Q: The target is a DUF1858 domain-containing protein, and the binder is a 75-residue minibinder. How does the starting design sit on it?
Target sequence: MIKITSETKLSDILKEYPWLKDELVKISPKFKMLKTPIAKVMMRKVDISKMSKISEIDVNTIITKLNELIESHNNEN
Starting binder sequence: SEEQDREDREITKAEIRRLFRRAKDGKVSVPEKAEAVSNIYILISILKDNGADPAEVAAFERQVAAADAKVRGMQ

Predicted starting complex, target first:
Amino acid sequence: MIKITSETKLSDILKEYPWLKDELVKISPKFKMLKTPIAKVMMRKVDISKMSKISEIDVNTIITKLNELIESHNNEN
Amino acid sequence: SEEQDREDREITKAEIRRLFRRAKDGKVSVPEKAEAVSNIYILISILKDNGADPAEVAAFERQVAAADAKVRGMQ
């Protein structure tokens, strides 16, 4: 389980938890673009801090929701 | 690297131009046009962070504001 901070890159998160790509829309519909070809650029340039700016959701809330999604996924398996 | 950043900027600009065409497409629903406009704002933000030419960014910002106003007039 990786440590997620405001500086953690989206690419690092999705490398460890590739299933999260489909779940990020539950945090904000602004993340629908991750299911399009632009996702490669976003993964290289976007960290949690930028996700916060894109979604208008504060960093700590995003981190909490991500950890909750990861824990929920682990319980299903 | 500067080469990767340059490539990323070109990919981002190409996607912005595609979304402008989508926002103007008579066969695209108003909610889908609004989504395209929202995505253009996001991509302009990424383009700015990636060191794009300020004049080019300003041109996209003027274009998206105009598209935004037009789509809002349809809702």

A: Two binder helices lie against a target surface that mixes greasy residues (M33, I38, V41, I54) with many positive ones (K30, K32, R44, K45, K50). On the binder's helix 1, Q4 rests on target R44, D5 forms a salt bridge with K45, D8 touches V41 and pairs with R44, I11 covers V41, and E15 lies against I38. On helix 2, N39 meets M33, I42 nestles among K30, M33 and I54, and L43 covers M33 and I38. Further along, S45 hydrogen-bonds to K50, D49 forms a salt bridge with K50, and N50 contacts and hydrogen-bonds to K45. All of this is modelled: the structures are computed, and effects on binding are judged in silico from how a model rates the interface, not measured.

Q: Take I to R at position 42, on helix 2. What happens?

A: The variant ranks far lower in the predictions, so the starting design remains the working design. I42 sits among target K30, M33 and I54, while the model cannot place R42 with any confidence. A likely reason is that a positive side chain suits neither greasy M33 and I54 nor the like-charged K30.

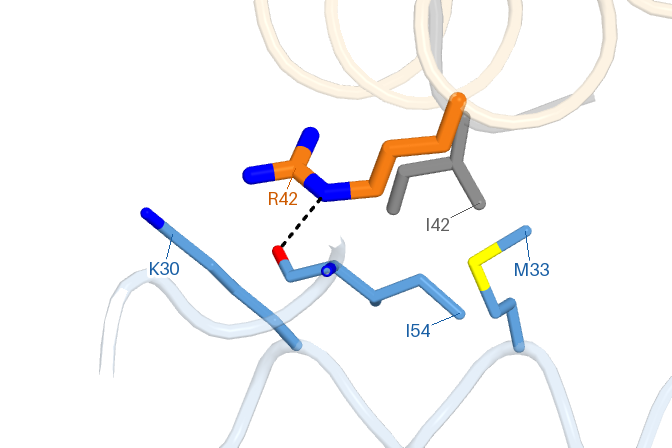
I to R at binder position 42, with target residues K30, M33 and I54; the old side chain is gray, the new one orange and the target's residues blue. These views use one predicted model apiece and draw its polar contacts as dashes; only those that persist from model to model count as bonds in the text.

Q: And E to M at position 35, also on helix 2?

A: Computed binding goes down, and the swap is dropped. E35 only grazes target K32 in the working design; M35 leans on K30 instead. Binder S38 gains a hydrogen bond to K30, but I42 loses its contact with that lysine. Perhaps an uncharged side chain is simply a poorer match for this lysine-rich edge.

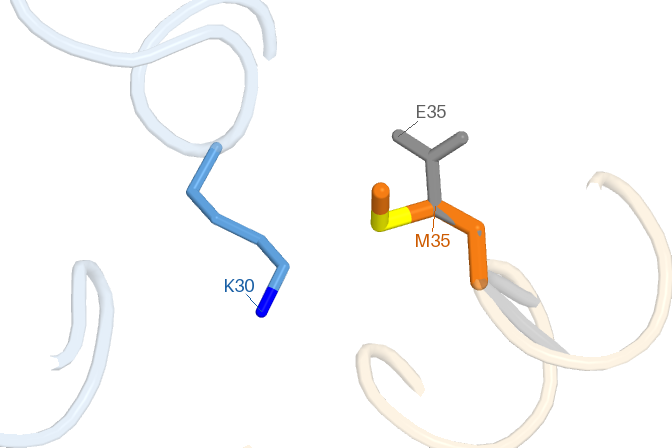
E to M at binder position 35, near target K30, with the old binder laid onto the new pose.

Q: Now two swaps together on helix 2: L to Q at position 43 and N to D at position 50.

A: This pair is predicted to improve binding, and it becomes the working design. L43 covers target M33 and I38, whereas Q43 only skims M33, I38 and M42. N50 hydrogen-bonds to K45; D50 keeps the contact and adds a salt bridge. Binder D8 also gains a salt bridge with K45, and I46 now touches it. The new negative charge opposite K45 plausibly helps, but the swaps arrive together, so neither can take the credit.

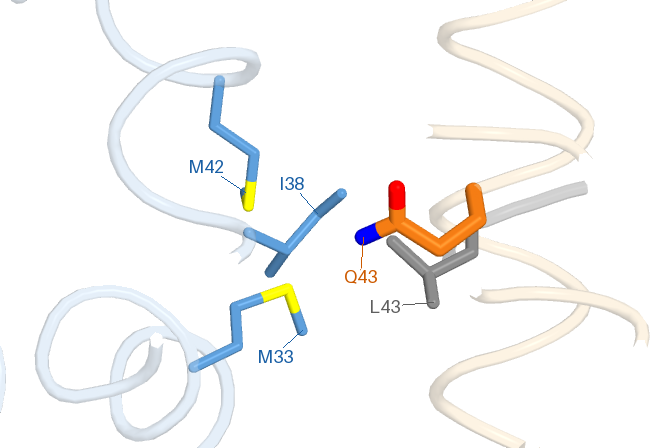
L to Q at binder position 43, beside target M33, I38 and M42.

Q: On helix 1, what does I to T at position 11 do?

A: It ranks better, and T11 is carried forward. Both side chains touch the same target residue, V41, so the contacts don't explain the gain. At most, they suggest that a smaller, partly polar side chain is enough here.

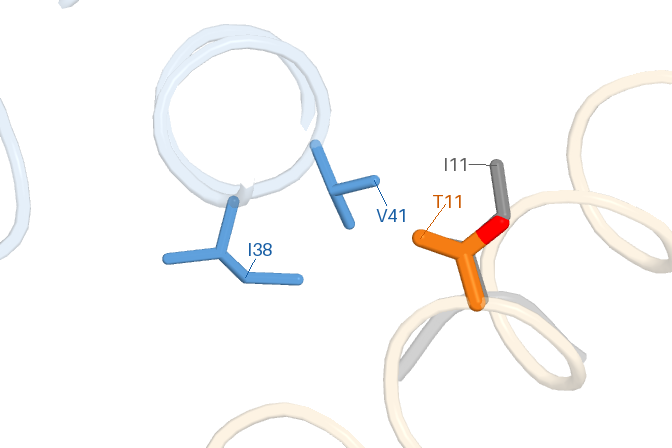
I to T at binder position 11, with target I38 and V41.

Q: What if that T11 becomes F, along with D to E at position 49 on helix 2?

A: The double variant is predicted to destabilize the complex badly, and the working design stays put. F11 reaches target P37 and I38 as well as V41, while E49 only brushes K50 and K53, where D49 has a salt bridge with K50. Neighbors shift too: binder E15 moves from I38 to P37, and I46 loses K45 and V46. The bulky ring may be forcing that rearrangement, but the lost salt bridge could matter as much, and the pair can't be separated.

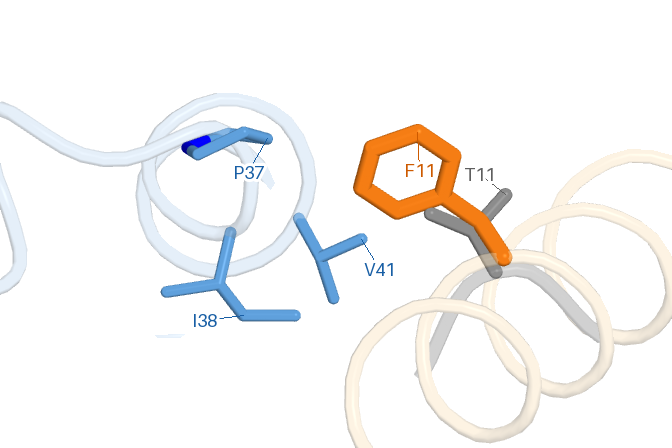
T to F at binder position 11, with target P37, I38 and V41.

Q: Next, E to S at position 35 with S to P at position 38, both on helix 2.

A: Computed binding falls sharply, so neither swap is kept. In the working design E35 has a salt bridge with target K32 and S38 lightly touches K30; S35 and P38 hold no lasting contact with the target. Binder I42 also loses K30. Proline tends to disturb helices and serine cannot replace the lost charge, but which swap does the harm is unknown.

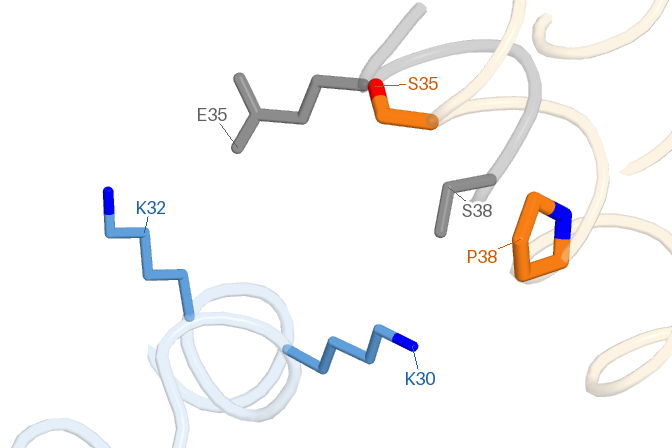
E to S at binder position 35 and S to P at position 38, near target K30 and K32.

Q: How about D to E at position 50, which keeps the charge and lengthens the side chain?

A: It ranks far worse, and D50 stays. D50 touches target K45 and forms a salt bridge with it; E50 has no pose the model trusts. Since the charge is unchanged, the extra length is the likelier problem.

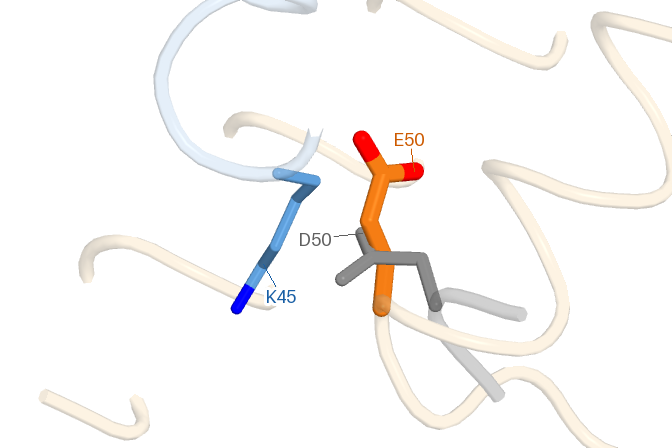
D to E at binder position 50, facing target K45.

Q: Another pair on helix 2: S to A at position 38 and D to W at position 49.

A: This variant ranks lower and is set aside. A38 gives up a slight touch on target K30. W49 trades the salt bridge with K50 for broad contact with K50, K53 and I54, while binder S45 loses its hydrogen bond to K50 and I46 its contact with V46. More contact area, it seems, does not make up for the lost polar pairing, though the two swaps can't be told apart.

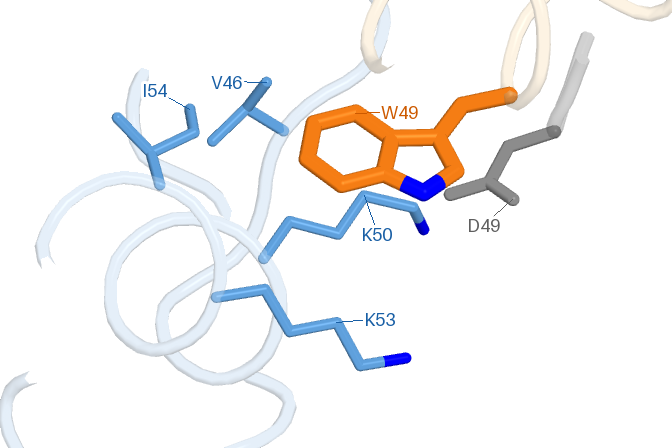
D to W at binder position 49, with target V46, K50, K53 and I54.

Q: And D to Q alone at position 49?

A: Binding is predicted to be strongly impaired, and D49 remains. The salt bridge with target K50 disappears, and Q49's side chain hydrogen-bonds to the backbone of K45 instead. Binder S38 gains a hydrogen bond to K30, but I42 loses K30 and I46 loses V46. The likely cost is the missing negative charge near K50.

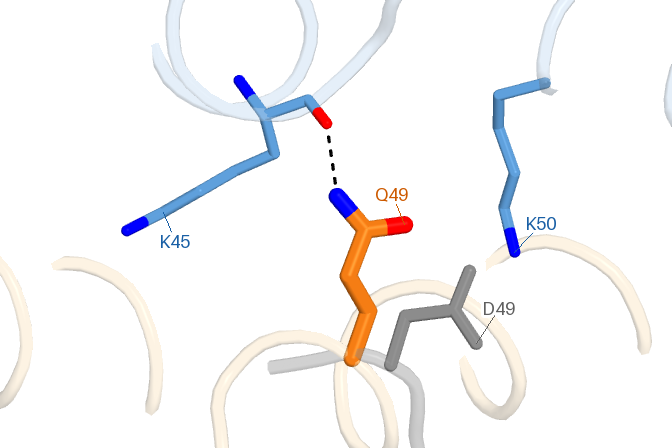
D to Q at binder position 49, with target K45 and K50.

Q: Then D to N at position 49, which is close to the same size but neutral?

A: Its predicted ranking also drops a long way, so the working design is unchanged. N49 makes no stable contact with the target where D49 pairs with K50, and binder I46 again loses V46. With size nearly constant, charge is the probable difference.

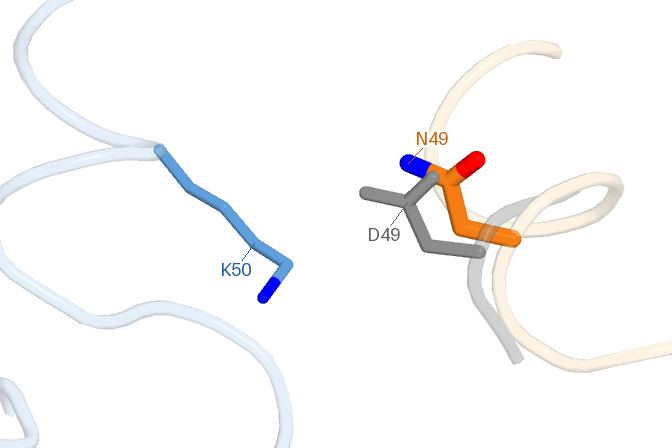
D to N at binder position 49, near target K50.

Q: At the start of helix 1, what about Q to N at position 4?

A: The variant ranks far lower, and Q4 is retained. Q4 lies along target R44; N4 keeps no steady hold on the target, and I42, over on helix 2, loses K30. The two side chains carry the same polar group, so the shorter reach of N is a reasonable suspect.

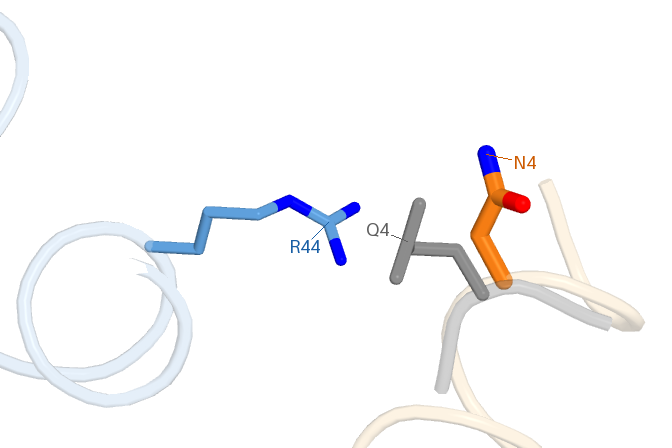
Q to N at binder position 4, near target R44.

Q: Two swaps on helix 1: Q to D at position 4 and D to M at position 8.

A: Computed binding goes down by a large margin, and both are rejected. D8 touches target V41 and K45 and has salt bridges with R44 and K45, while Q4 covers R44. Neither D4 nor M8 is placed confidently. Methionine cannot form those salt bridges, which may be part of the loss, but the share owed to each swap is unclear.

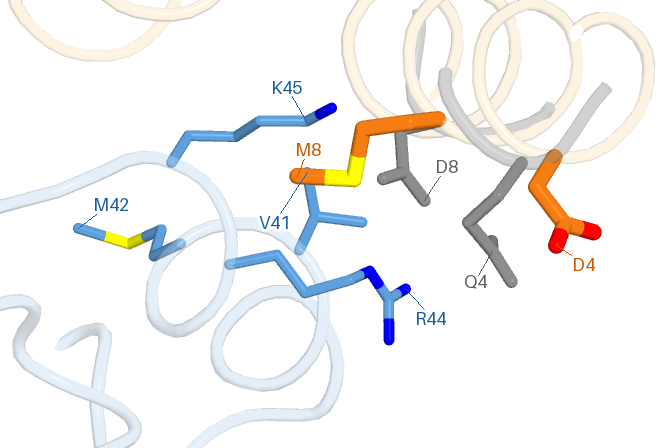
D to M at binder position 8 and Q to D at position 4, with target V41, M42, R44 and K45; the variant is laid onto the earlier design's pose.

Q: Back on helix 2, D to Q at position 50?

A: This swap is predicted to destabilize the complex strongly, so D50 stays. The salt bridge with target K45 cannot survive, because Q is neutral, and the model finds no reliable pose for Q50. Losing the opposite charge is the simplest explanation.

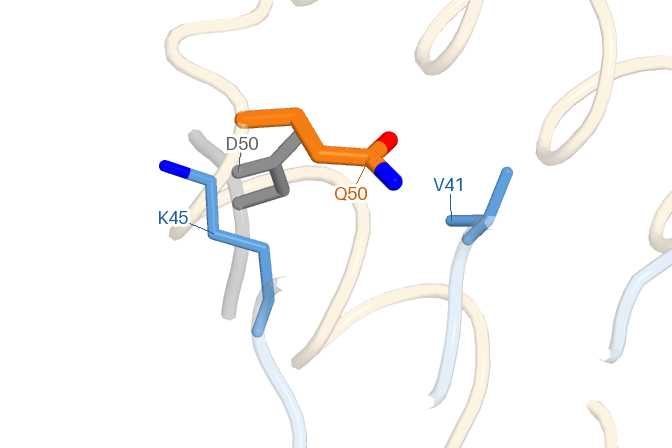
D to Q at binder position 50, with target V41 and K45.

Q: S to P at position 45, in the middle of helix 2?

A: It ranks far worse and goes no further. S45 hydrogen-bonds to target K50; P45 makes no lasting contact. Proline lacks the hydroxyl and fits poorly inside a helix, so either effect could be to blame.

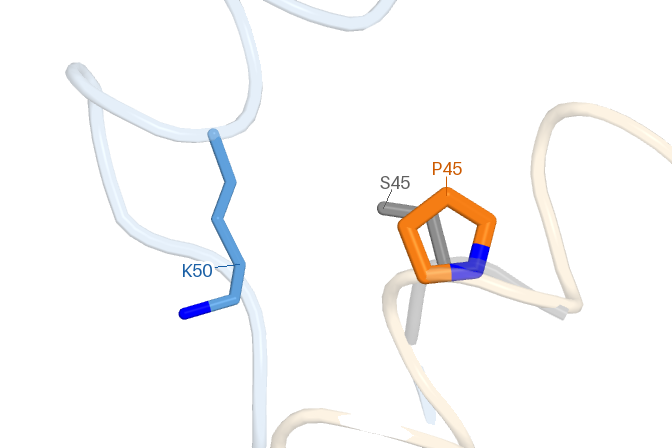
S to P at binder position 45, near target K50.

Q: On helix 1, E to Y at position 15?

A: Binding is predicted to improve, and Y15 joins the working design. Both side chains rest on target I38, so the list of partners does not change. An aromatic ring is probably a better match for greasy I38 than a charged group is.

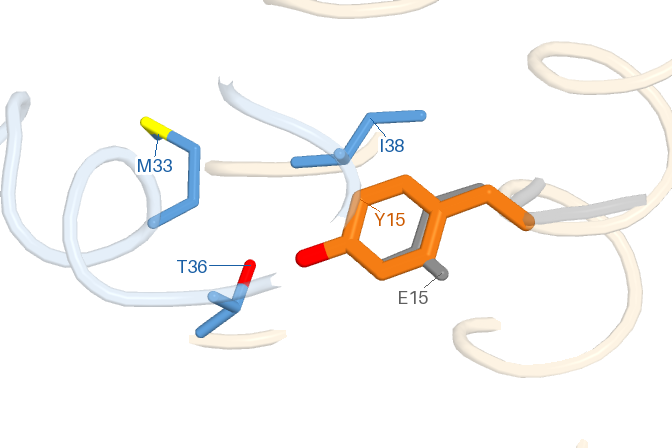
E to Y at binder position 15, with target M33, T36 and I38.

Q: Would Q to V at position 43 add to that greasy patch?

A: The variant ranks worse, and Q43 is kept. V43 does settle on target I38, where Q43 merely grazes M33, I38 and M42. Binder Y15 gains contact and a hydrogen bond with T36, and T12 reaches I38, yet I46 loses M42 and K45. That loss may outweigh the gains, though the contacts don't settle it.

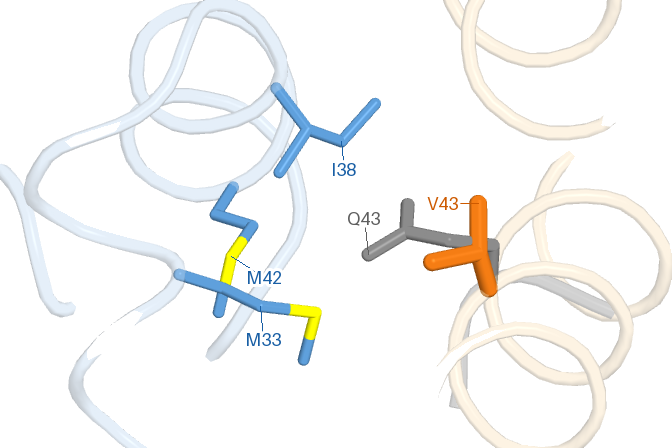
Q to V at binder position 43, with target M33, I38 and M42.

Q: What does E to Q at position 32 on helix 2 do?

A: Computed binding is about the same, so the swap is not carried forward. Neither E32 nor Q32 keeps a steady contact with the target, which fits the flat result.

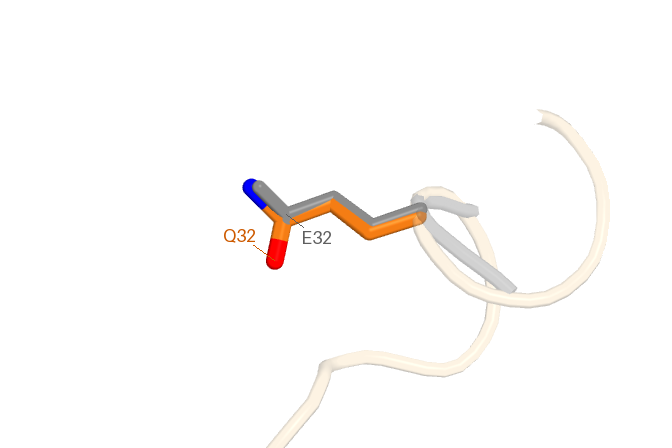
E to Q at binder position 32, with no target residue close enough to be drawn.

Q: Now Y to A at position 15 on helix 1, with S to W at position 38 on helix 2.

A: Together they rank far lower, and the working design holds. A15 still touches target I38, but with far less surface. W38 lands on I54, and the interface shifts around it: binder Q4 loses R44, E35 loses its salt bridge with K32, and I42 trades K30 for M42. Bulky W38 may be driving the shift, but the loss of Y15 can't be ruled out.

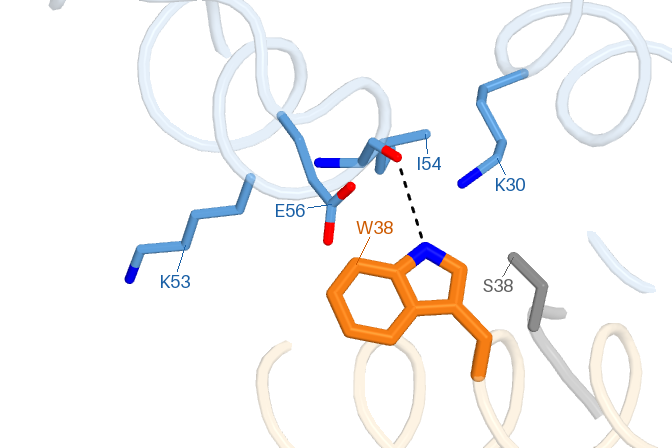
S to W at binder position 38, with target K30, K53, I54 and E56.

Q: And Q to K at position 43?

A: Binding is predicted to be severely impaired, so Q43 stays. Q43 lightly touches target M33, I38 and M42; K43 has no dependable pose. Adding positive charge to a surface already rich in lysine and arginine is a plausible drawback.

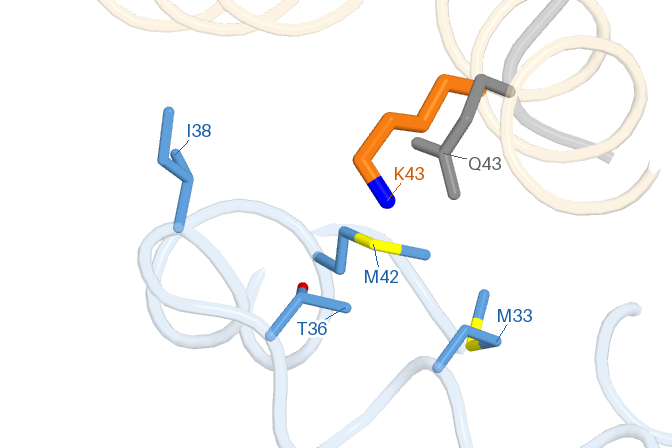
Q to K at binder position 43, with target M33, T36, I38 and M42.

Q: So which design is the overall best?

A: It is the variant that adds Y15, carrying four swaps from the start: I11T, E15Y, L43Q and N50D, or in words, I to T at position 11, E to Y at 15, L to Q at 43 and N to D at 50. It ranks far better than the starting design in the predictions, with a confidently modelled interface.
Final binder sequence: SEEQDREDRETTKAYIRRLFRRAKDGKVSVPEKAEAVSNIYIQISILKDDGADPAEVAAFERQVAAADAKVRGMQ

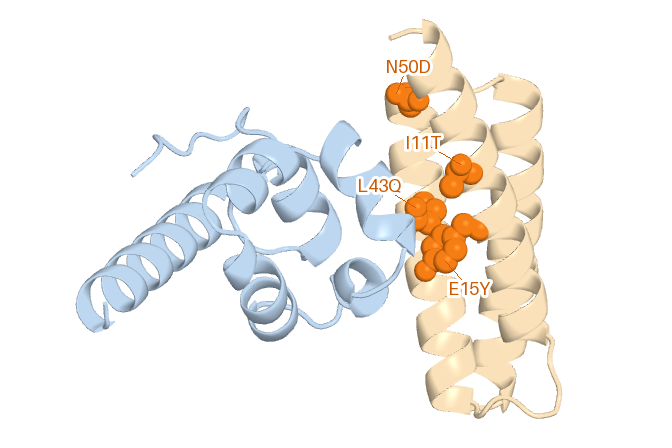
The whole final complex, with the target pale blue, the binder pale orange and the side chains that differ from the start shown as orange spheres.

Q: What does this target want from a binder?

A: Above all, the predictions favor negative charge placed precisely against its lysines and arginine. D50 faces K45, and neither a longer acid nor a neutral Q replaces it. D49 faces K50, and both neutral swaps tested alone, N and Q, rank far worse. E35 pairs with K32, and M there ranks worse. D5 and D8 appear to play the same role toward K45 and R44, but D5 is never varied and D8 only alongside Q4.

Polar side chains matter too. Q4 needs its length to cover R44, and S45 hydrogen-bonds to K50, where proline is heavily penalized.

The greasy contacts call for selectivity. I42 belongs near K30 and I54, and R fails there. Y15 is favored over E against I38, and T11 over I beside V41. At position 43, Q ranks above V and K; its advantage over the original L is less certain, because that swap came with N50D.

What to avoid is extra positive charge at positions 42 and 43, proline at 45, and trading a salt bridge for mere contact area. Position 38 is unresolved, since its swaps always came with others, and position 32 seems free to vary.